Student: An arginine sits in a loop at the edge of this site, just past a pair of strands. The target is a Roadblock/LAMTOR2 domain-containing protein from Ferroglobus, and the binder is a nanobody, numbered sequentially along its chain.

Target: MRSKIAGILEPIAEDEAIAGVVLYRIDGTLIYSKLKRDPKLVLALHNLEEQIKSMLYYIFTRNLKDSVIETADFRFDLRPISKTLVLGIIYYPSHYHKLDVDIKTIINNLRSYLF

Starting nanobody: EVQLVESGGGLVQPGGSLRLSCAASGRTDSLQIMAWFRQAPGQEREFVAGIVLLQGTTLYADSVRGRFTNSRDNSKNTLYLQMNSLRAEDTAVYYCAADSTFVLDEPSDPSEYEYWGQGTLVTVSS

In silico complex, binder last:
């Protein structure tokens, strides 16, 4: 099973409106990551590390459905895809109108592969 | 494009130590994983150690756990492999590898890495 997760998520990660895609286990363990080449994105993820961990904790303990962190440069959309996995989709807010990928279908494909 | 250059290889006695360096240059901002592989003559490339760049998490092959330490400097452009308690079976060409996609289940598969250095020879011999 070579990178089936990566193959399923690649269309999201390559979309012009998307800065990156991450998949977390609910305990904070990184399962998958692919980011565009952007030093601001790496810095933003570093600066938000504790906030992301806190959000994963609340998703688990409070059964949150969708959680969003938005900065000047990026929108971090954290979506539980199961009780133990959270998909993070990172958008460029200024490019939102250019979103071309069918995120819902790709998430359904990922669930079908994993569960 | 990303370029990787290894250094620090050489001849060392059993029980000795070496520190390998891998300098990364070019478009390194999107890298998600960096790793060391090694290849002895007549063998396939073998995963040695990796680092998940977003979280700093280190991964080790069982054969080197406790003896080798993977780390990187504050600039995050140089990966180090500290090799202690070296044995004859550690003799190999050591390669640095990197990729812009990380998947937890497959860091040991060489085909998952787009970028490779040219290698540095480590010889452990009396």
């Amino acid at each position: 099973m070579r990178s089936k997760i990566a193959g399923i998520l690649e269309p999201i990660a390559e979309d012009e409106a998307i800065a990156g895609v991450v998949l977390y286990r609910i305990d904070g363990t990184l399962i998958y990551s692919k980011l565009k080449r952007d030093p601001k994105l790496v810095l933003a993820l570093h600066n938000l590390e504790e906030q992301i961990k806190s959000m994963l904790y609340y998703i688990f303990t409070r059964n949150l459905k969708d959680s969003v962190i938005e900065t000047a440069d990026f929108r971090f959309d954290l979506r539980p895809i199961s009780k133990t996995l959270v998909l993070g989709i990172i958008y460029y807010p200024s490019h939102y109108h250019k979103l071309d990928v069918d995120i819902k279908t790709i998430i359904n494909n990922l669930r079908s592969y994993l569960f | 494009e990303v370029q990787l250059v290894e250094s620090g290889g050489g001849l060392v006695q059993p029980g000795g130590s070496l520190r390998l360096s891998c300098a990364a240059s070019g478009r390194t901002d999107s890298l998600q994983i960096m790793a060391w592989f090694r290849q002895a003559p007549g063998q396939e490339r073998e995963f040695v150690a990796g680092i998940v760049l977003l979280q700093g998490t280190t991964l080790y092959a069982d054969s080197v756990r406790g003896r080798f330490t993977n780390s990187r400097d504050n600039s995050k452009n140089t990966l180090y492999l500290q090799m202690n308690s070296l044995r004859a079976e550690d003799t190999a060409v050591y390669y640095c590898a990197a990729d812009s996609t990380f998947v937890l289940d497959e860091p040991s598969d060489p085909s998952e890495y787009e970028y490779w250095g040219q290698g540095t020879l480590v010889t452990v011999s009396s």

How do they meet?

Tutor: That arginine, the target's R37, faces the nanobody's CDR1. CDR2 covers the target's L30, L35 and L45, while CDR3 pairs with the strand at I31 to S33 and reaches R2. Every structure and binding change here comes from a computational model, with nothing measured.

Student: What do the nanobody substitutions S100E and E112D do in CDR3?

Tutor: They are predicted to strengthen binding. Position 100 trades a hydrogen bond to the target's K34 for a salt bridge with R37. Position 112 trades its salt bridge with R2 for a hydrogen bond to that residue's backbone. Either could contribute, and this design becomes the baseline.

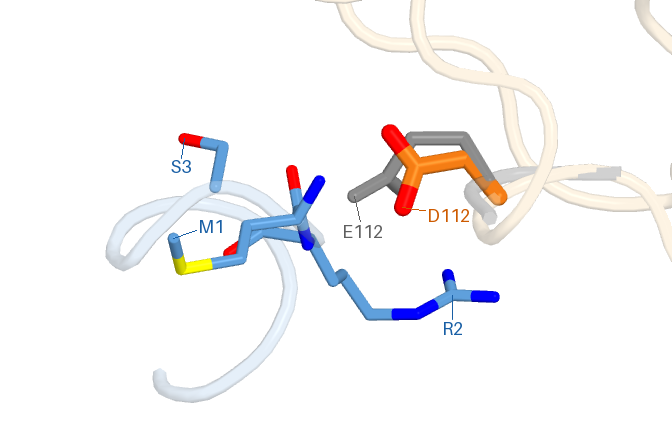
E112D beside target M1, R2 and S3, with the old side chain gray, the new one orange and target residues blue. Dashes in these pictures mark polar contacts in a single prediction; the text counts only contacts that most of the models share.

Student: What about T101F with D112M?

Tutor: Predicted binding is much weaker. F101 packs against the target's A6, Y32 and K34 but lacks threonine's hydrogen bond to K34. M112 lies against R2 without aspartate's backbone bond. Greasy contact seems a poor replacement for these polar links.

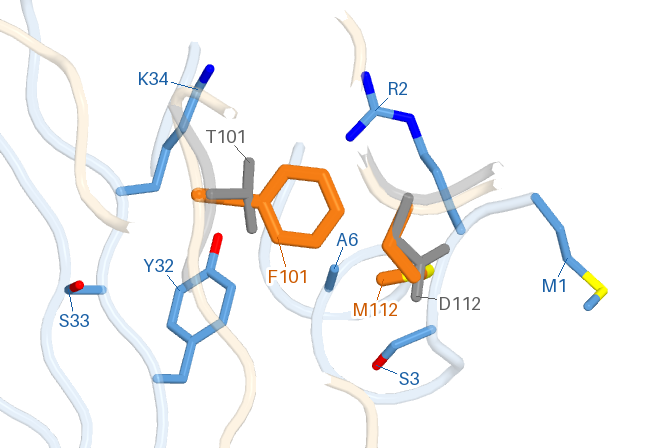
T101F and D112M near target R2, A6, Y32 and K34.

Student: And S30Q, D109W and Y115D?

Tutor: That design is predicted to be strongly deleterious. Q30 in CDR1 adds contact with the target's K36, but CDR3 loses hydrogen bonds from D109 to the M1 backbone and from Y115 to R37. E100's salt bridge goes too, so the blame is hard to divide.

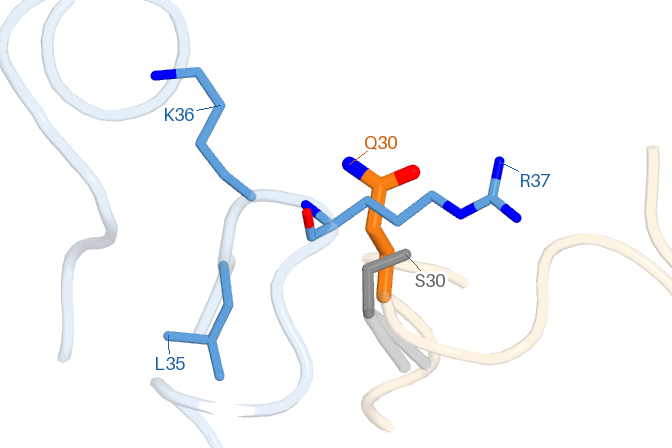
S30Q beside target L35, K36 and R37.

Student: How do R27F in CDR1 and V52I in CDR2 fare?

Tutor: They are predicted to be neutral, so the baseline stays. F27 removes a positive charge near the target's R37 but also most of the packing there, effects that may cancel. I52, like valine, only grazes the target's L30.

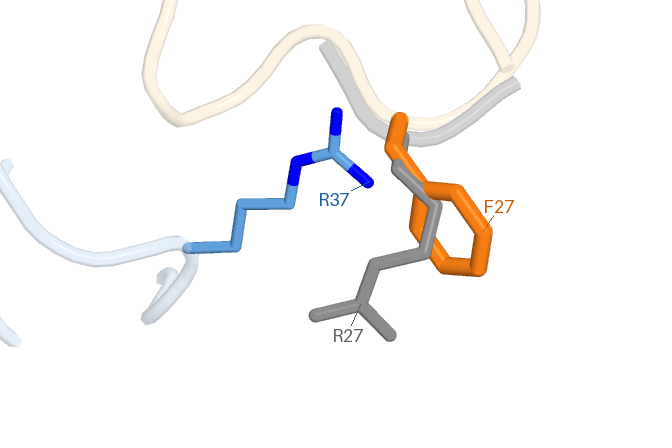
R27F beside target R37.

Student: What happens with L53E and F102L?

Tutor: The pair is predicted to weaken binding. Position 53 in CDR2 makes no lasting contact either way. L102 keeps the backbone bond to the target's S33 and still packs against L30 and I31, now also Y32 and S33. D112 loses its bond to R2, but the contacts offer no clear explanation.

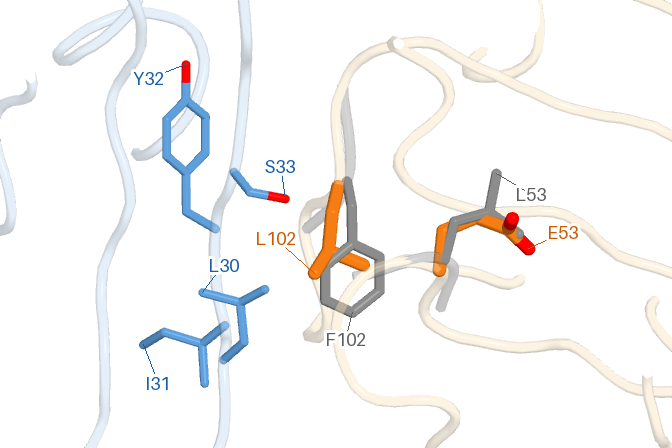
F102L and L53E, with target L30, I31, Y32 and S33.

Student: And T101S with L104P?

Tutor: Predicted binding is far weaker, and no reliable arrangement of the complex emerges. L104 pairs its backbone with the target's I31. Proline lacks an amide hydrogen and restricts the backbone, so it may disrupt that pairing, though serine's part is unresolved.

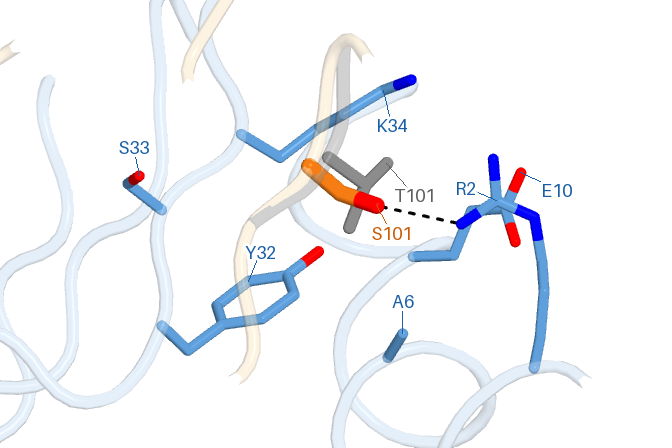
T101S near target Y32, S33 and K34.

Student: What do V52F and D112N do?

Tutor: They are predicted to weaken binding sharply. F52 loses valine's faint contact with the target's L30, and N112 hardly reaches R2. The nanobody's L54 also leaves L35, and Y115 loses its bond to R37. Perhaps the ring displaces CDR2.

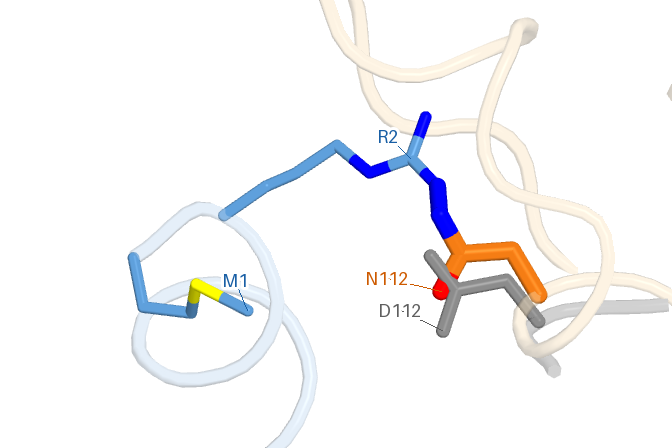
D112N near target M1 and R2.

Student: How about Q32I with T101Y?

Tutor: These are predicted to be highly deleterious, and the model cannot place the nanobody with confidence. In the baseline, Q32 in CDR1 hydrogen-bonds to the target's S33, and T101 to K34. Isoleucine's side chain cannot make such a bond, and tyrosine may be too long to replace threonine.

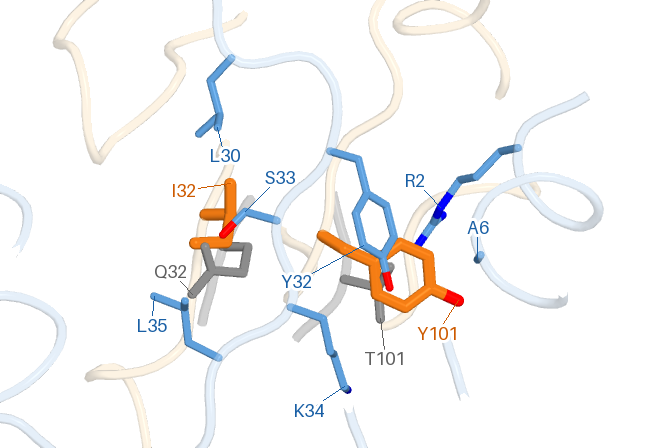
T101Y and Q32I near target Y32, S33, K34 and L35.

Student: And S30G with V52N?

Tutor: Predicted binding is essentially unchanged, and neither is kept. G30 gives up serine's packing on the target's R37, which the nanobody's D29 now touches. N52 brushes L30 as valine does. Neither original side chain looks essential.

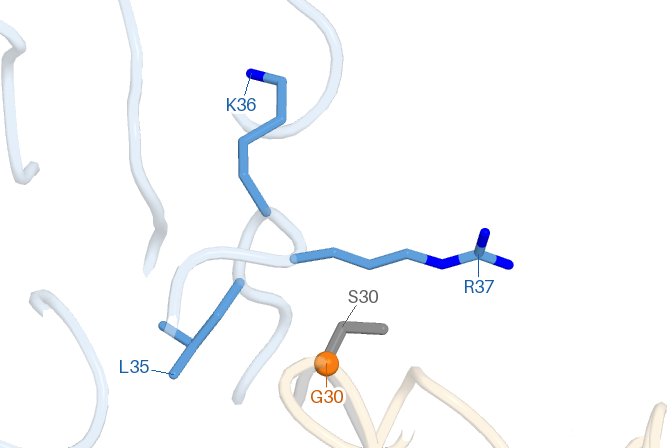
S30G beside target L35, K36 and R37.

Student: What about E100A and D112E?

Tutor: Together they are predicted to be deleterious. A100 cannot form the salt bridge with the target's R37, and Y115's bond to it also disappears. E112 keeps aspartate's contacts with R2. That hints at losses around R37, without isolating them.

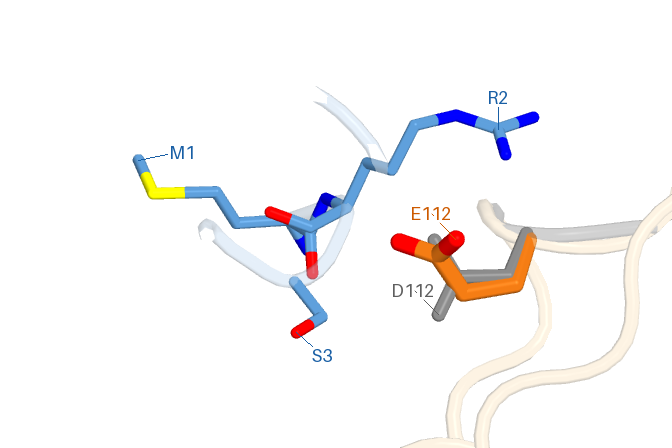
D112E beside target M1, R2 and S3.

Student: How does a design with L54Y, D112S and Y115L do?

Tutor: Its predicted binding is much weaker. Y54 gains a hydrogen bond to the target's Y24 but leaves L35, and neighboring Q55 loses its bond to the L30 backbone. S112 and L115 lose their hold on R2 and R37. The new bond apparently cannot offset so much.

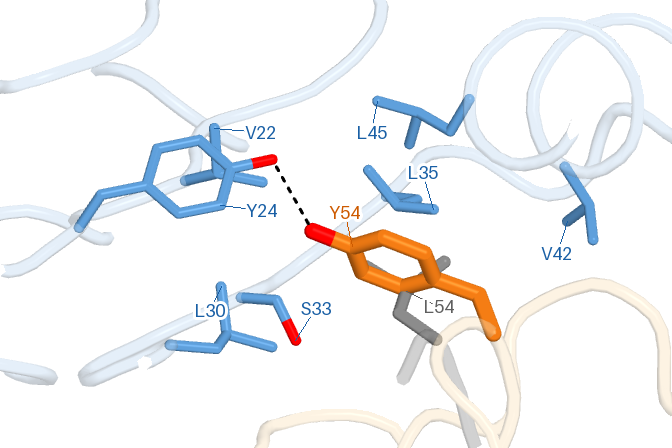
L54Y among target Y24, L30, L35 and L45.

Student: And D29F, L104A and E106G?

Tutor: This trio is predicted to be beneficial and becomes the baseline. Where D29 touches the target's P39, F29 spreads across R37, D38 and P39. A104 preserves the backbone pairing with I31. G106 lets go of S3, and the nanobody's D105 now hydrogen-bonds there. Some links to R2 are lost, and no single substitution can claim the gain.

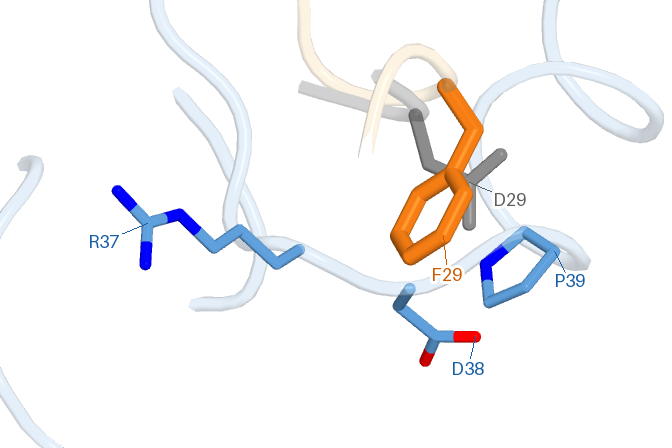
D29F beside target R37, D38 and P39.

Student: What follows from R27M and P107Y?

Tutor: Predicted binding is stronger, so both carry forward. M27 packs against the target's R37, replacing a like charge with a flexible, neutral chain, which plausibly helps. Position 107 has no lasting target contact before or after, though removing proline could affect CDR3's shape.

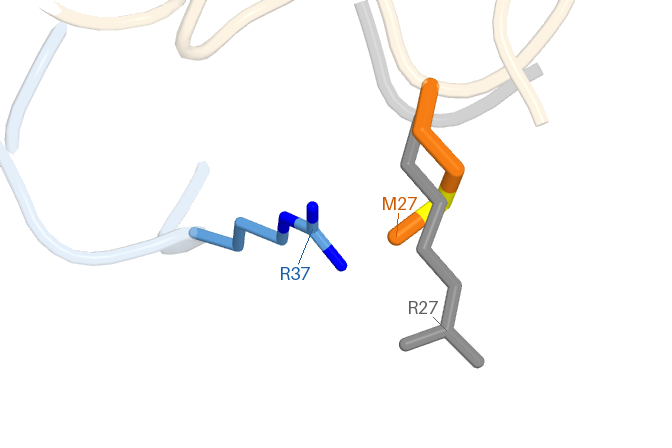
R27M beside target R37.

Student: What about L54I with D105E?

Tutor: These small changes are predicted to weaken binding. I54 keeps the target's L30 but loses L45. The longer E105 loses the hydrogen bond to S3, and the nanobody's V103 comes off I5. Shape and reach seem to matter even when the chemistry is conserved.

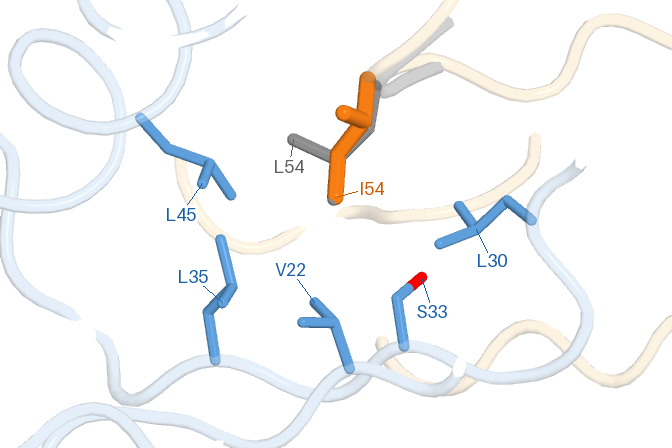
L54I near target L30, L35 and L45.

Student: And F29D with S30G?

Tutor: The pair is predicted to be neutral and is not kept. D29 retains only P39 on the target, and G30 hardly touches the loop, while the nanobody's L54 regains L35. So the ring at 29 appears dispensable here, despite its broader contact.

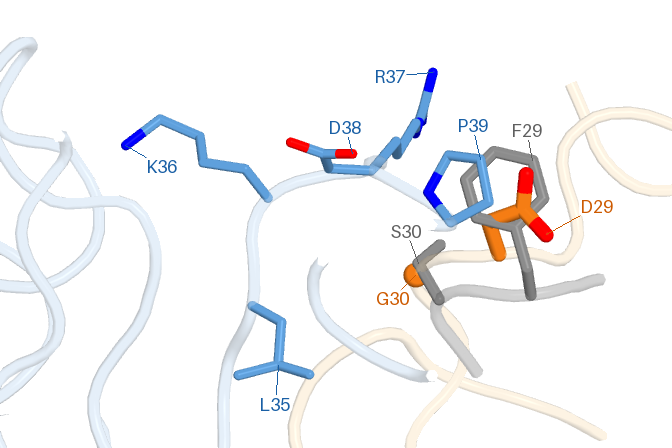
F29D and S30G along target L35 to P39.

Student: How do L54N, T101Y and A104V fare?

Tutor: They are predicted to weaken binding greatly. Polar N54 abandons the target's L30 and only skims L45 and E49. Y101 loses the packing on Y32 and the hydrogen bond to K34. V104 keeps the I31 pairing, making the other two likelier causes.

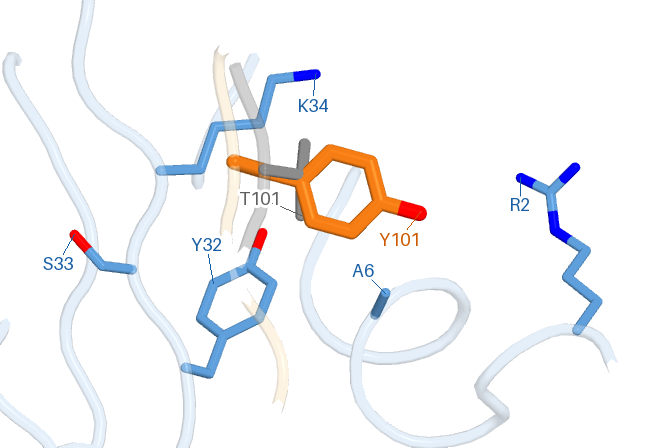
T101Y near target A6, Y32 and K34.

Student: What do V52Y and D105Q do?

Tutor: Predicted binding is far weaker. Neither new side chain holds the target, the hydrogen bond to S3 vanishes, and V103 leaves the target's I5. Both aromatics tried at 52 accompany large predicted losses, suggesting crowding, though neither comes alone.

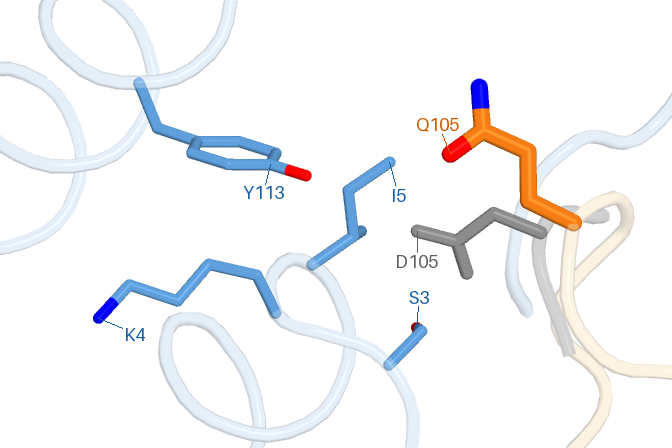
D105Q near target S3, I5 and Y113.

Student: And E100G, S111T and D112N?

Tutor: They are predicted to leave binding about the same, so the baseline stands. G100 loses the salt bridge to the target's R37, but Y115 regains a hydrogen bond there. N112 replaces the baseline's salt bridge to R2 with a backbone bond and packing on M1 and R2. T111, like serine, grazes R2. Both bridges thus seem replaceable, which also casts more suspicion on V52F in its earlier pairing with D112N.

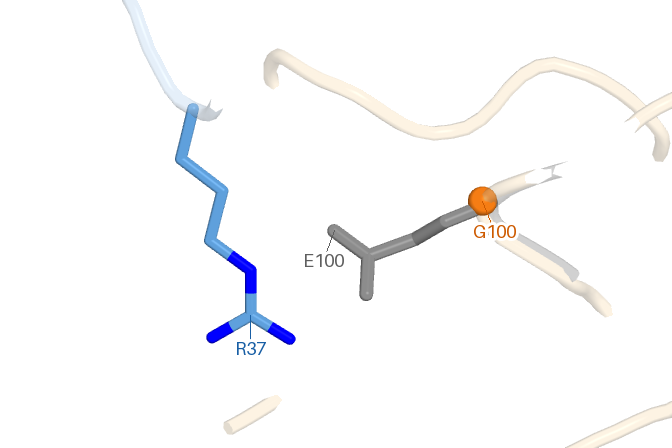
E100G near target R37.

Student: Which design comes out best overall?

Tutor: The one carrying R27M, D29F, S100E, L104A, E106G, P107Y and E112D. Its predicted binding is much stronger than the starting nanobody's, and its interface is modelled with confidence.

Final nanobody: EVQLVESGGGLVQPGGSLRLSCAASGMTFSLQIMAWFRQAPGQEREFVAGIVLLQGTTLYADSVRGRFTNSRDNSKNTLYLQMNSLRAEDTAVYYCAADETFVADGYSDPSDYEYWGQGTLVTVSS

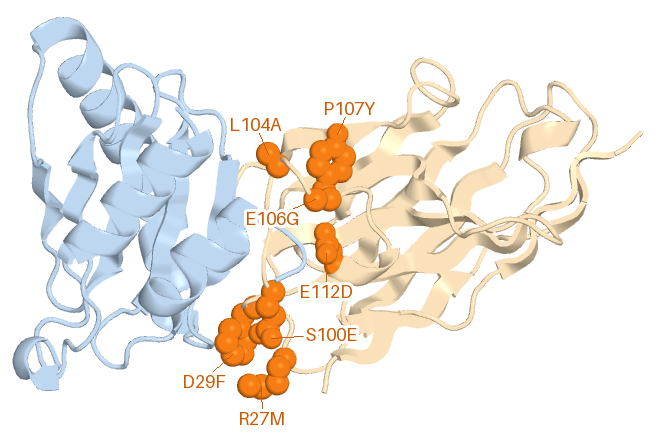
The final complex, with the target pale blue, the nanobody pale orange and side chains that differ from the start as orange spheres.

Student: So what does this target want from a binder?

Tutor: The predictions favor a CDR3 that pairs with the target's strand, through the backbones of F102 and residue 104, where alanine suffices. They favor keeping T101 against the target's Y32 and K34, Q32 bonded to S33, and the short D105 at S3. On the target's L30 and L45 they prefer leucine at 54, with Q55 bonding to the nearby backbone.

Around the target's R37, they favor an uncharged methionine at 27 and a polar partner such as E100 or Y115, while 29 and 30 are more forgiving. Near R2, aspartate or asparagine at 112 appears suitable. They disfavor aromatics at 52 and 101, proline at 104, and replacing L54 or D105. Since the substitutions all come in groups, each preference remains an inference.